The target is a DUF3168 domain-containing protein from Rhodobacterales.

Target sequence: MSSPATELQDAIEAAVRADAALMAIIAGIYDRVPDRPWGAANGYISFGPWDSVSQEGGCQAIEDVSLQLDAWSNRTGRAHCEEIMQRLRRIMGQVQTDRHPIVARGDPFSQVLRDPNGLTLHGVLRYEFQMERYDG

Starting nanobody, numbered sequentially along the chain: QVQLQESGGGLVQPGGSLRLSCAASGSILLILQMGWYRQTPGNQRELVATIQNDGKIKYADSLKGRFTISRENAENTVYLQMNSLKPEDTAIYYCKYFILGRGGELEDYWGQGTQVTVSS

Folding the sequences together gives this model.
Amino acid sequence: MSSPATELQDAIEAAVRADAALMAIIAGIYDRVPDRPWGAANGYISFGPWDSVSQEGGCQAIEDVSLQLDAWSNRTGRAHCEEIMQRLRRIMGQVQTDRHPIVARGDPFSQVLRDPNGLTLHGVLRYEFQMERYDG
Amino acid sequence: QVQLQESGGGLVQPGGSLRLSCAASGSILLILQMGWYRQTPGNQRELVATIQNDGKIKYADSLKGRFTISRENAENTVYLQMNSLKPEDTAIYYCKYFILGRGGELEDYWGQGTQVTVSS
Repeated sequence: MSSPATELQDAIEAAVRADAALMAIIAGIYDRVPDRPWGAANGYISFGPWDSVSQEGGCQAIEDVSLQLDAWSNRTGRAHCEEIMQRLRRIMGQVQTDRHPIVARGDPFSQVLRDPNGLTLHGVLRYEFQMERYDG
Repeated sequence: QVQLQESGGGLVQPGGSLRLSCAASGSILLILQMGWYRQTPGNQRELVATIQNDGKIKYADSLKGRFTISRENAENTVYLQMNSLKPEDTAIYYCKYFILGRGGELEDYWGQGTQVTVSS
């Protein structure tokens, strides 16, 4: 039985896998990052932390879902990570859910950071969603 | 480890003003975003305002024009100036920081909350 957050994560994963241009520049999208995640693309996407908070409201069932995606690149320069982030931002702005519909999308946090080791770029993308919760 | 301390709440009459402060201390490499949220009994926390390290500011649409977020980087402090306060602004106000710690961790930190009460 899928929660709003779980359905959202599944929908995002499906949208990423359906984007041929994005899949061509990443090794994969992971909930649990494997030991060797980089592949030939030298980049990947992982799900970061997320939380959900239910609104009380009598007969209203709205859930606020905060979700983070992390884009990783160890290619030279910033262009690879920036392109992953650009494509992720488009996906996150357009993704839809069926059982627990998205009713509002917040303005995202989106930045590319250099990892402490100096070699890896880390794109951090956070979105806030309001979703209707239906009993499962 | 990071700690947040809010201050500046209290009781105020409609039309009045308050200025909230929230200071961060601890193991901080970089503060990526600072913000304010509020919560009324029986409801979830709602966004009031955020400010990012690159200067981007966002306000909740319902609060536009009355509240101003600002920051003081030298003291890792974020402020919320609240003007023209209305009874519906009564809530617990929480600060939230999104921080890259010195150990490389990216985490959100929440303050304990400060009560704002607007009543005549």

All structures and binding outcomes here are computer predictions, not laboratory measurements.

## Candidate 1

What is the expected affinity change for the nanobody carrying Leu32Ile, Asn53Asp and Asp54Gly?

Result: A large predicted decrease, so the starting design remains the current lead. There, Leu32 in CDR1 rests against target Phe109 and Leu113, while in CDR2 Asn53 hydrogen-bonds to target Gln111 and Asp54 grazes it. The candidate has no reliable modelled placement. Altered branching at 32 or a new charge at 53 could be responsible.

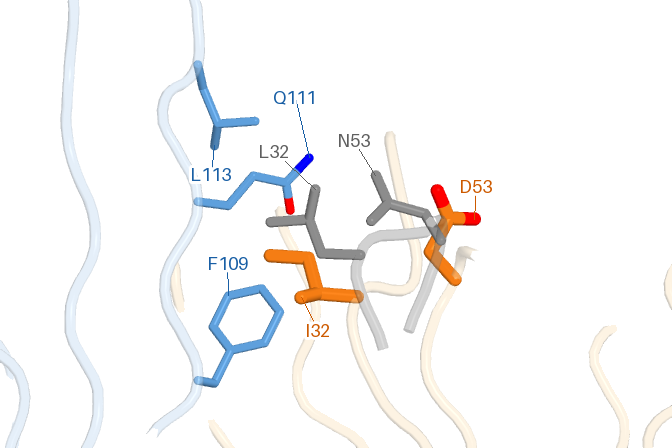
Leu32Ile and Asn53Asp, with old side chains gray, new ones orange, and target Phe109, Gln111 and Leu113 blue. Here and below, any dashes link polar atoms that lie close in one sampled model; the text follows the consensus of the predictions, so the two can differ.

## Candidate 2

What is the expected binding outcome of Lys56Arg, Lys58Arg and Phe98Met?

Result: Probably improved binding, and all three changes enter the current lead. In CDR2, Arg58 keeps the lysine's packing against target Asp107 and adds a salt bridge, while Arg56 finds no lasting partner. In CDR3, the flexible Met98 retains target Phe109 and Arg126 but gives up Val124.

The nanobody also shifts: its Gly104 and Leu106 backbones now hydrogen-bond to target Gln68, and its Glu105 meets target Pro49. Removing the rigid ring may let CDR3 settle differently, though no change is tested alone.

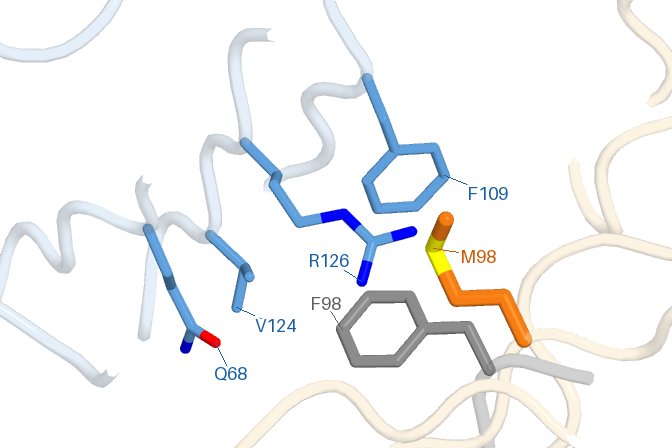
Phe98Met with target Gln68, Phe109, Val124 and Arg126.

## Candidate 3

Is the Gln52Tyr, Arg58Lys variant predicted to be better, worse or tied?

Result: Far worse, and neither change is kept. In the current lead's CDR2, Gln52 lies against target Phe109 and Arg58 pairs with target Asp107. The candidate cannot be placed with confidence. A tyrosine might seem a natural partner for phenylalanine, but its ring may be too bulky for the space glutamine occupies.

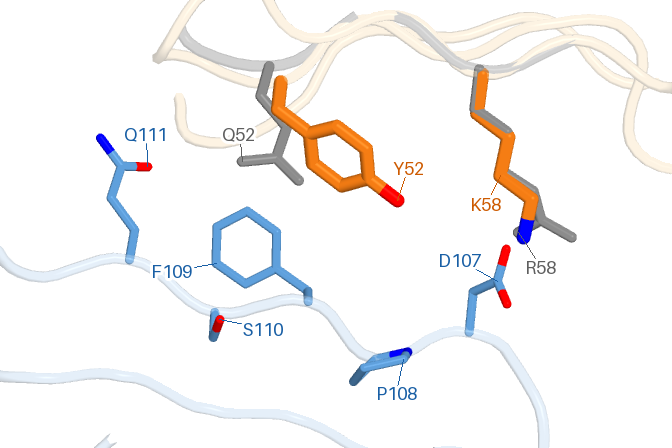
Gln52Tyr and Arg58Lys laid onto the earlier design's pose, near target Asp107, Phe109 and Gln111.

## Candidate 4

How is affinity expected to change with Gln52Phe and Arg58Lys?

Result: It is predicted to fall sharply, so the current lead stands. The same contacts with target Phe109 and Asp107 are at stake, and again no dependable complex emerges. Phenylalanine lacks tyrosine's hydroxyl, which suggests trouble with the ring itself, although both candidates also share Arg58Lys.

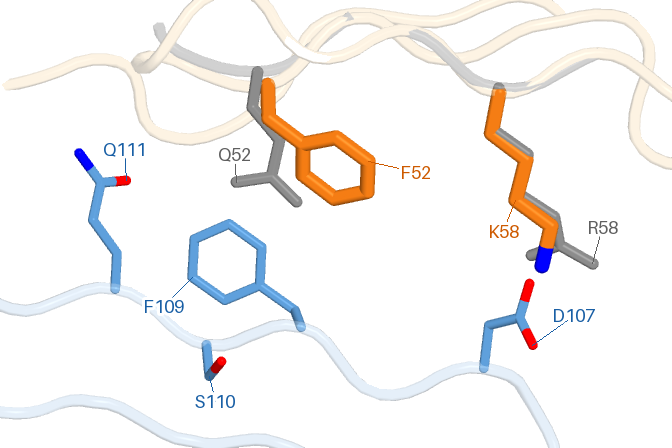
Gln52Phe and Arg58Lys overlaid on the earlier design's pose, beside target Asp107, Phe109 and Ser110.

## Candidate 5

What binding outcome is expected from Met98Phe and Glu105Asp?

Result: Probably diminished binding, and both changes are dropped. Phe98 regains target Val124, but the shorter Asp105 no longer holds against target Pro49. The nanobody shifts, losing its backbone hydrogen bonds to target Gln68 and the salt bridge from Arg58 to target Asp107. This undoes the contacts gained in candidate 2, supporting, without proving, the idea that Met98 permits the better placement.

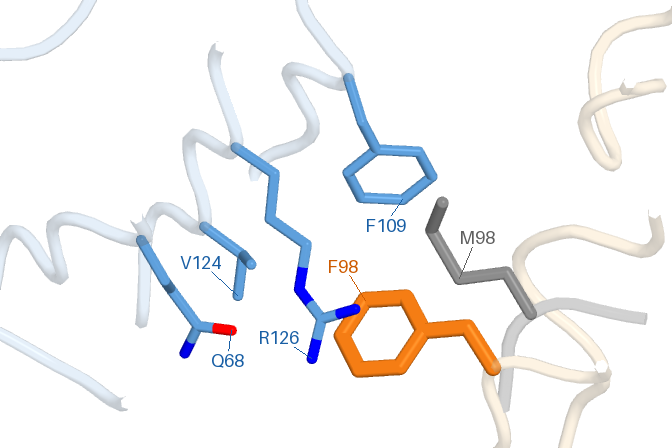
Met98Phe with target Gln68, Phe109, Val124 and Arg126.

## Candidate 6

Which prediction fits Leu32Phe, Met98Ile and Leu106Pro together: better, worse or tie?

Result: Worse by a wide margin, leaving the current lead in place. Its Leu106 in CDR3 touches target Gln68, Phe109, Val124 and Arg126, with a backbone hydrogen bond to Gln68. Proline restricts the backbone and lacks an amide hydrogen, so it could disrupt this arrangement. The other two changes also reshape side chains next to target Phe109, and without a trustworthy structure the effects cannot be separated.

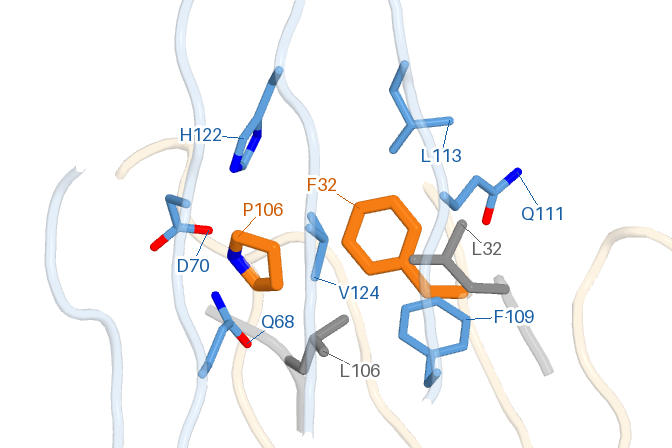
Leu106Pro and Leu32Phe with target Gln68, Phe109, Leu113 and Val124.

## Candidate 7

What is the expected affinity change for the Arg56Ser, Arg58Lys variant?

Result: None to speak of is predicted, and the current lead keeps both arginines. Binder position 56 has no stable contact before or after. Lys58 loses the packing against target Asp107 but preserves the salt bridge, so either positive residue appears to serve. That points to the rings at position 52 as the likelier problem in candidates 3 and 4.

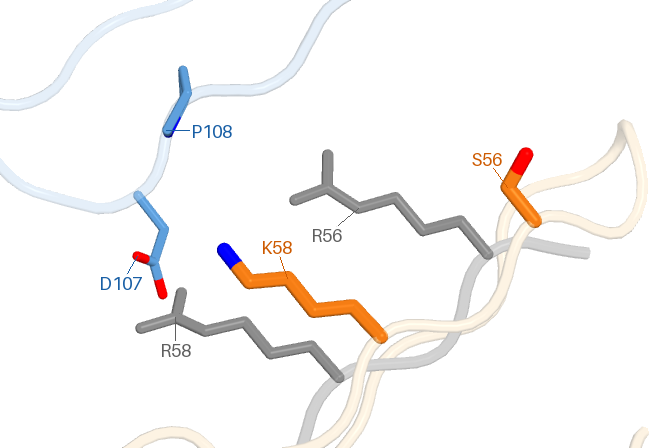
Arg58Lys and Arg56Ser with target Asp107 and Pro108.

## Candidate 8

What is the expected binding outcome of Arg56Lys, Arg58Gly and Asp108Asn?

Result: Probably weaker binding, so none is carried forward. Gly58 has no side chain to pair with target Asp107, and neutral Asn108 in CDR3 loses the salt bridge to target Arg126. Binder position 56 still lacks a partner. Binder Lys96 no longer sits near the like-charged target Arg126, but any relief seems too small to offset the lost charge pairs.

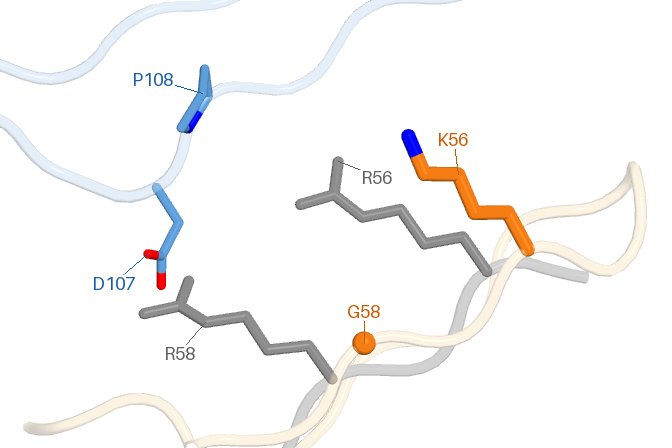
Arg58Gly and Arg56Lys with target Asp107 and Pro108.

## Candidate 9

Do Gln33Glu, Asn53Tyr and Met98Ile make predicted binding better, worse or the same?

Result: Much worse, and the current lead is unchanged. Its Gln33 in CDR1 and Met98 both lean on target Phe109, while Asn53 hydrogen-bonds to target Gln111. The candidate has no convincing bound arrangement. A charge beside the target's ring, a bulky replacement for asparagine and a branched residue at 98 are all plausible causes.

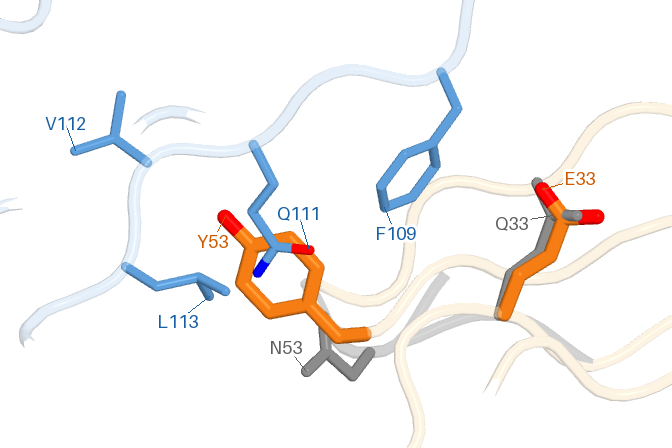
Asn53Tyr and Gln33Glu laid onto the earlier design's pose, with target Phe109, Gln111 and Leu113.

## Candidate 10

What affinity change is expected from Leu32Pro, Arg58Tyr and Glu105Leu?

Result: A steep predicted drop, and the candidate is set aside. In the current lead, Leu32 covers target Phe109 and Leu113, Arg58 pairs with target Asp107, and Glu105 touches target Pro49. The new contacts are too uncertain to describe, but proline may distort CDR1, and tyrosine cannot supply arginine's positive charge.

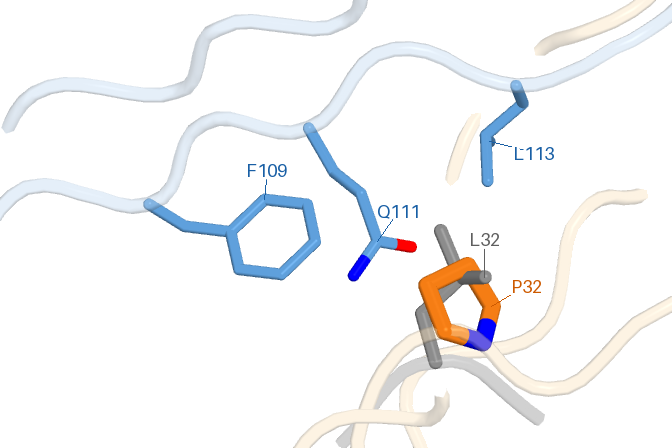
Leu32Pro with target Phe109, Gln111 and Leu113.

## Candidate 11

How is binding expected to fare with Asn53Asp and Met98Leu?

Result: It is probably greatly diminished, so the current lead stays. No reliable complex is found. Aspartate is about the size of asparagine but lacks its side-chain hydrogen-bond donor, which may matter opposite target Gln111. Leucine puts a branch where Met98 fits against target Phe109 and Arg126. Asn53Asp also features in candidate 1, making it a suspect, though it never appears alone.

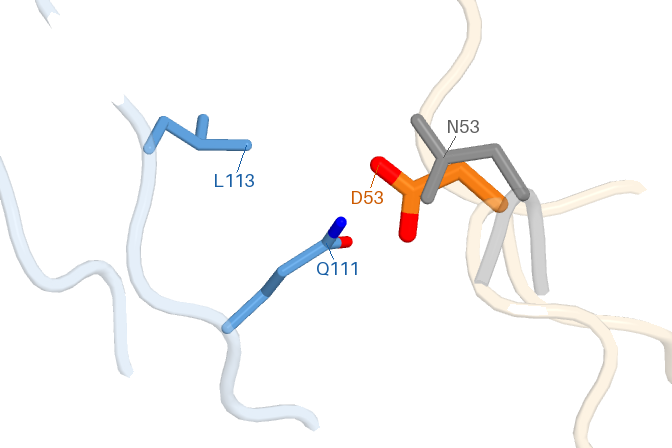
Asn53Asp overlaid on the earlier design's pose, with target Gln111 and Leu113.

## Candidate 12

Better, worse or tie: what is predicted for Gln52Asn, Leu100Tyr and Asp108His?

Result: Far worse, and nothing is kept. With the candidate's placement unresolved, the current lead's contacts offer the only clues. Asn52 may be too short to reach target Phe109, and His108 removes the negative charge that pairs with target Arg126. Tyr100 adds bulk in CDR3 where leucine only brushes target Leu113.

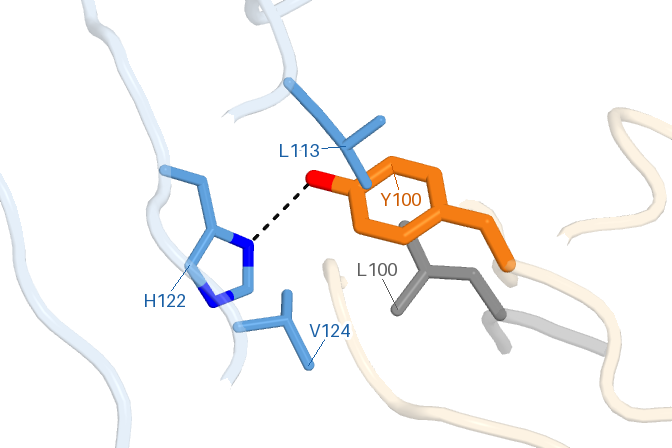
Leu100Tyr with target Leu113, His122 and Val124.

## Candidate 13

What is the expected affinity change for the Gly104Tyr, Glu105Asn variant?

Result: A predicted increase, and both changes join the current lead. Tyr104 in CDR3 preserves glycine's backbone hydrogen bond to target Gln68. Its side chain also settles against target Trp72 and His122 and hydrogen-bonds to target Asp115. Asn105 touches target Pro49 just as glutamate does. Covering the aromatic patch is the likelier source of the gain, though the two changes are not separated.

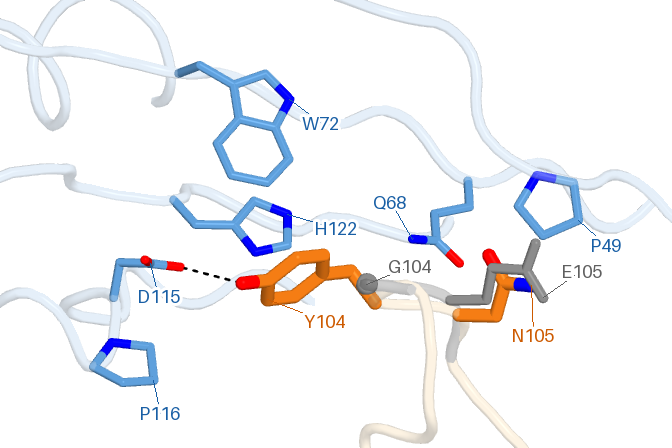
Gly104Tyr and Glu105Asn with target Pro49, Gln68, Trp72, Asp115 and His122.

## Candidate 14

What binding outcome is expected from Arg58Ser, Tyr104Phe and Leu106Ile?

Result: Probably much weaker binding, and the current lead holds. Ser58 lacks the charge that pairs with target Asp107, and Phe104 lacks the hydroxyl for bonding to target Asp115. Ile106 moves a branch closer to the backbone that meets target Gln68, and may fit less well against target Val124 and Arg126. No credible complex is available to distinguish these effects.

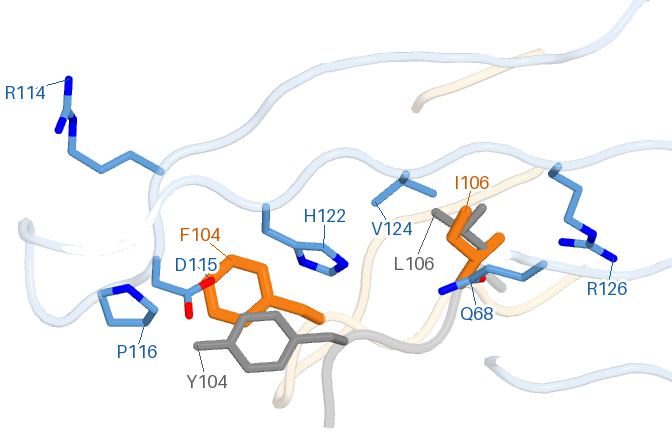
Leu106Ile and Tyr104Phe with target Gln68, Asp115, His122, Val124 and Arg126.

## Candidate 15

Is the Gln52Leu, Asp108Glu variant predicted to be better, worse or tied?

Result: Much worse, so both changes are discarded. In the current lead, Gln52 touches target Phe109 and also hydrogen-bonds to the backbone of target Ser110, which a leucine side chain cannot do. Glu108 keeps its charge, but the extra length may misalign the salt bridge to target Arg126. Both explanations are tentative because the candidate's position on the target is uncertain.

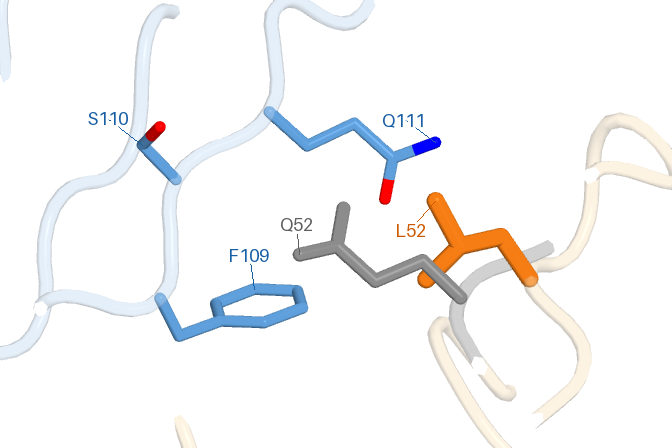
Gln52Leu with target Phe109, Ser110 and Gln111.

## Candidate 16

How is affinity expected to change with Leu29Ser, Arg102Glu and Tyr104Leu?

Result: It is predicted to rise, making this the current lead. Leu104 retains the backbone hydrogen bond to target Gln68 and the packing against target Trp72 and His122. It loses the bond to target Asp115, which therefore seems dispensable and is unlikely to explain candidate 14 alone. Binder positions 29 in CDR1 and 102 in CDR3 have no persistent contact before or after, so the contacts do not explain the gain.

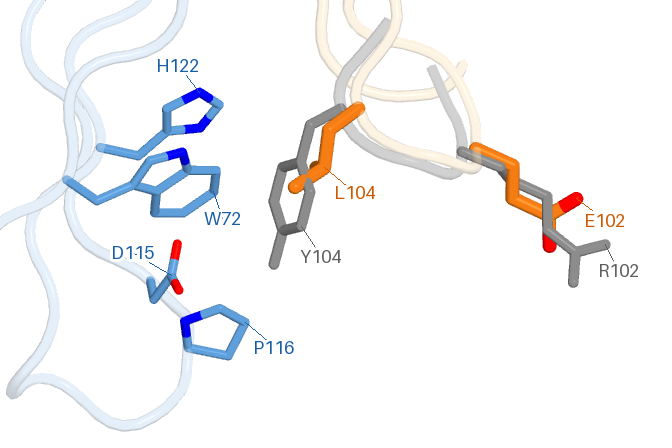
Tyr104Leu and Arg102Glu with target Trp72, Asp115 and His122.

## The resulting design

Candidate 16 is the best overall, with far better predicted binding than the start and a moderately confident modelled interface. It carries Leu29Ser, Lys56Arg, Lys58Arg, Phe98Met, Arg102Glu, Gly104Leu and Glu105Asn.

Final sequence: QVQLQESGGGLVQPGGSLRLSCAASGSISLILQMGWYRQTPGNQRELVATIQNDGRIRYADSLKGRFTISRENAENTVYLQMNSLKPEDTAIYYCKYMILGEGLNLEDYWGQGTQVTVSS

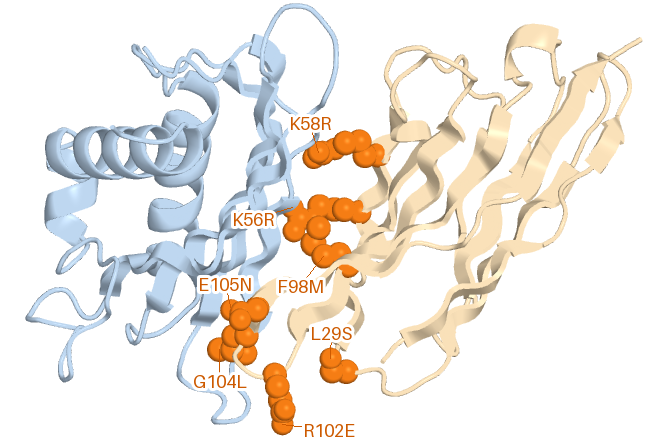
The whole final complex, with the target pale blue, the binder pale orange and side chains that differ from the start as orange spheres.

## What this target wants

The predictions favor a binder that covers the target's strands around Phe109, surrounding that ring with binder Leu32, Gln33, Gln52 and the flexible Met98. The neutral amides of binder Gln52 and Asn53 suit target Gln111, to which both hydrogen-bond in the final model.

In CDR3, they favor leucine or tyrosine at 104 against target Trp72 and His122, Leu106 against target Val124 and Arg126, and backbone hydrogen bonds from both positions to target Gln68. Charge pairing completes the site: arginine or lysine at binder 58 for target Asp107, and aspartate at binder 108 for target Arg126.

They argue against giving up those salt bridges, replacing binder Gln52 or Asn53, putting proline at 32 or 106, or introducing branched side chains at 98. Because every candidate combines changes, these cautions rest on patterns across candidates and are not isolated effects.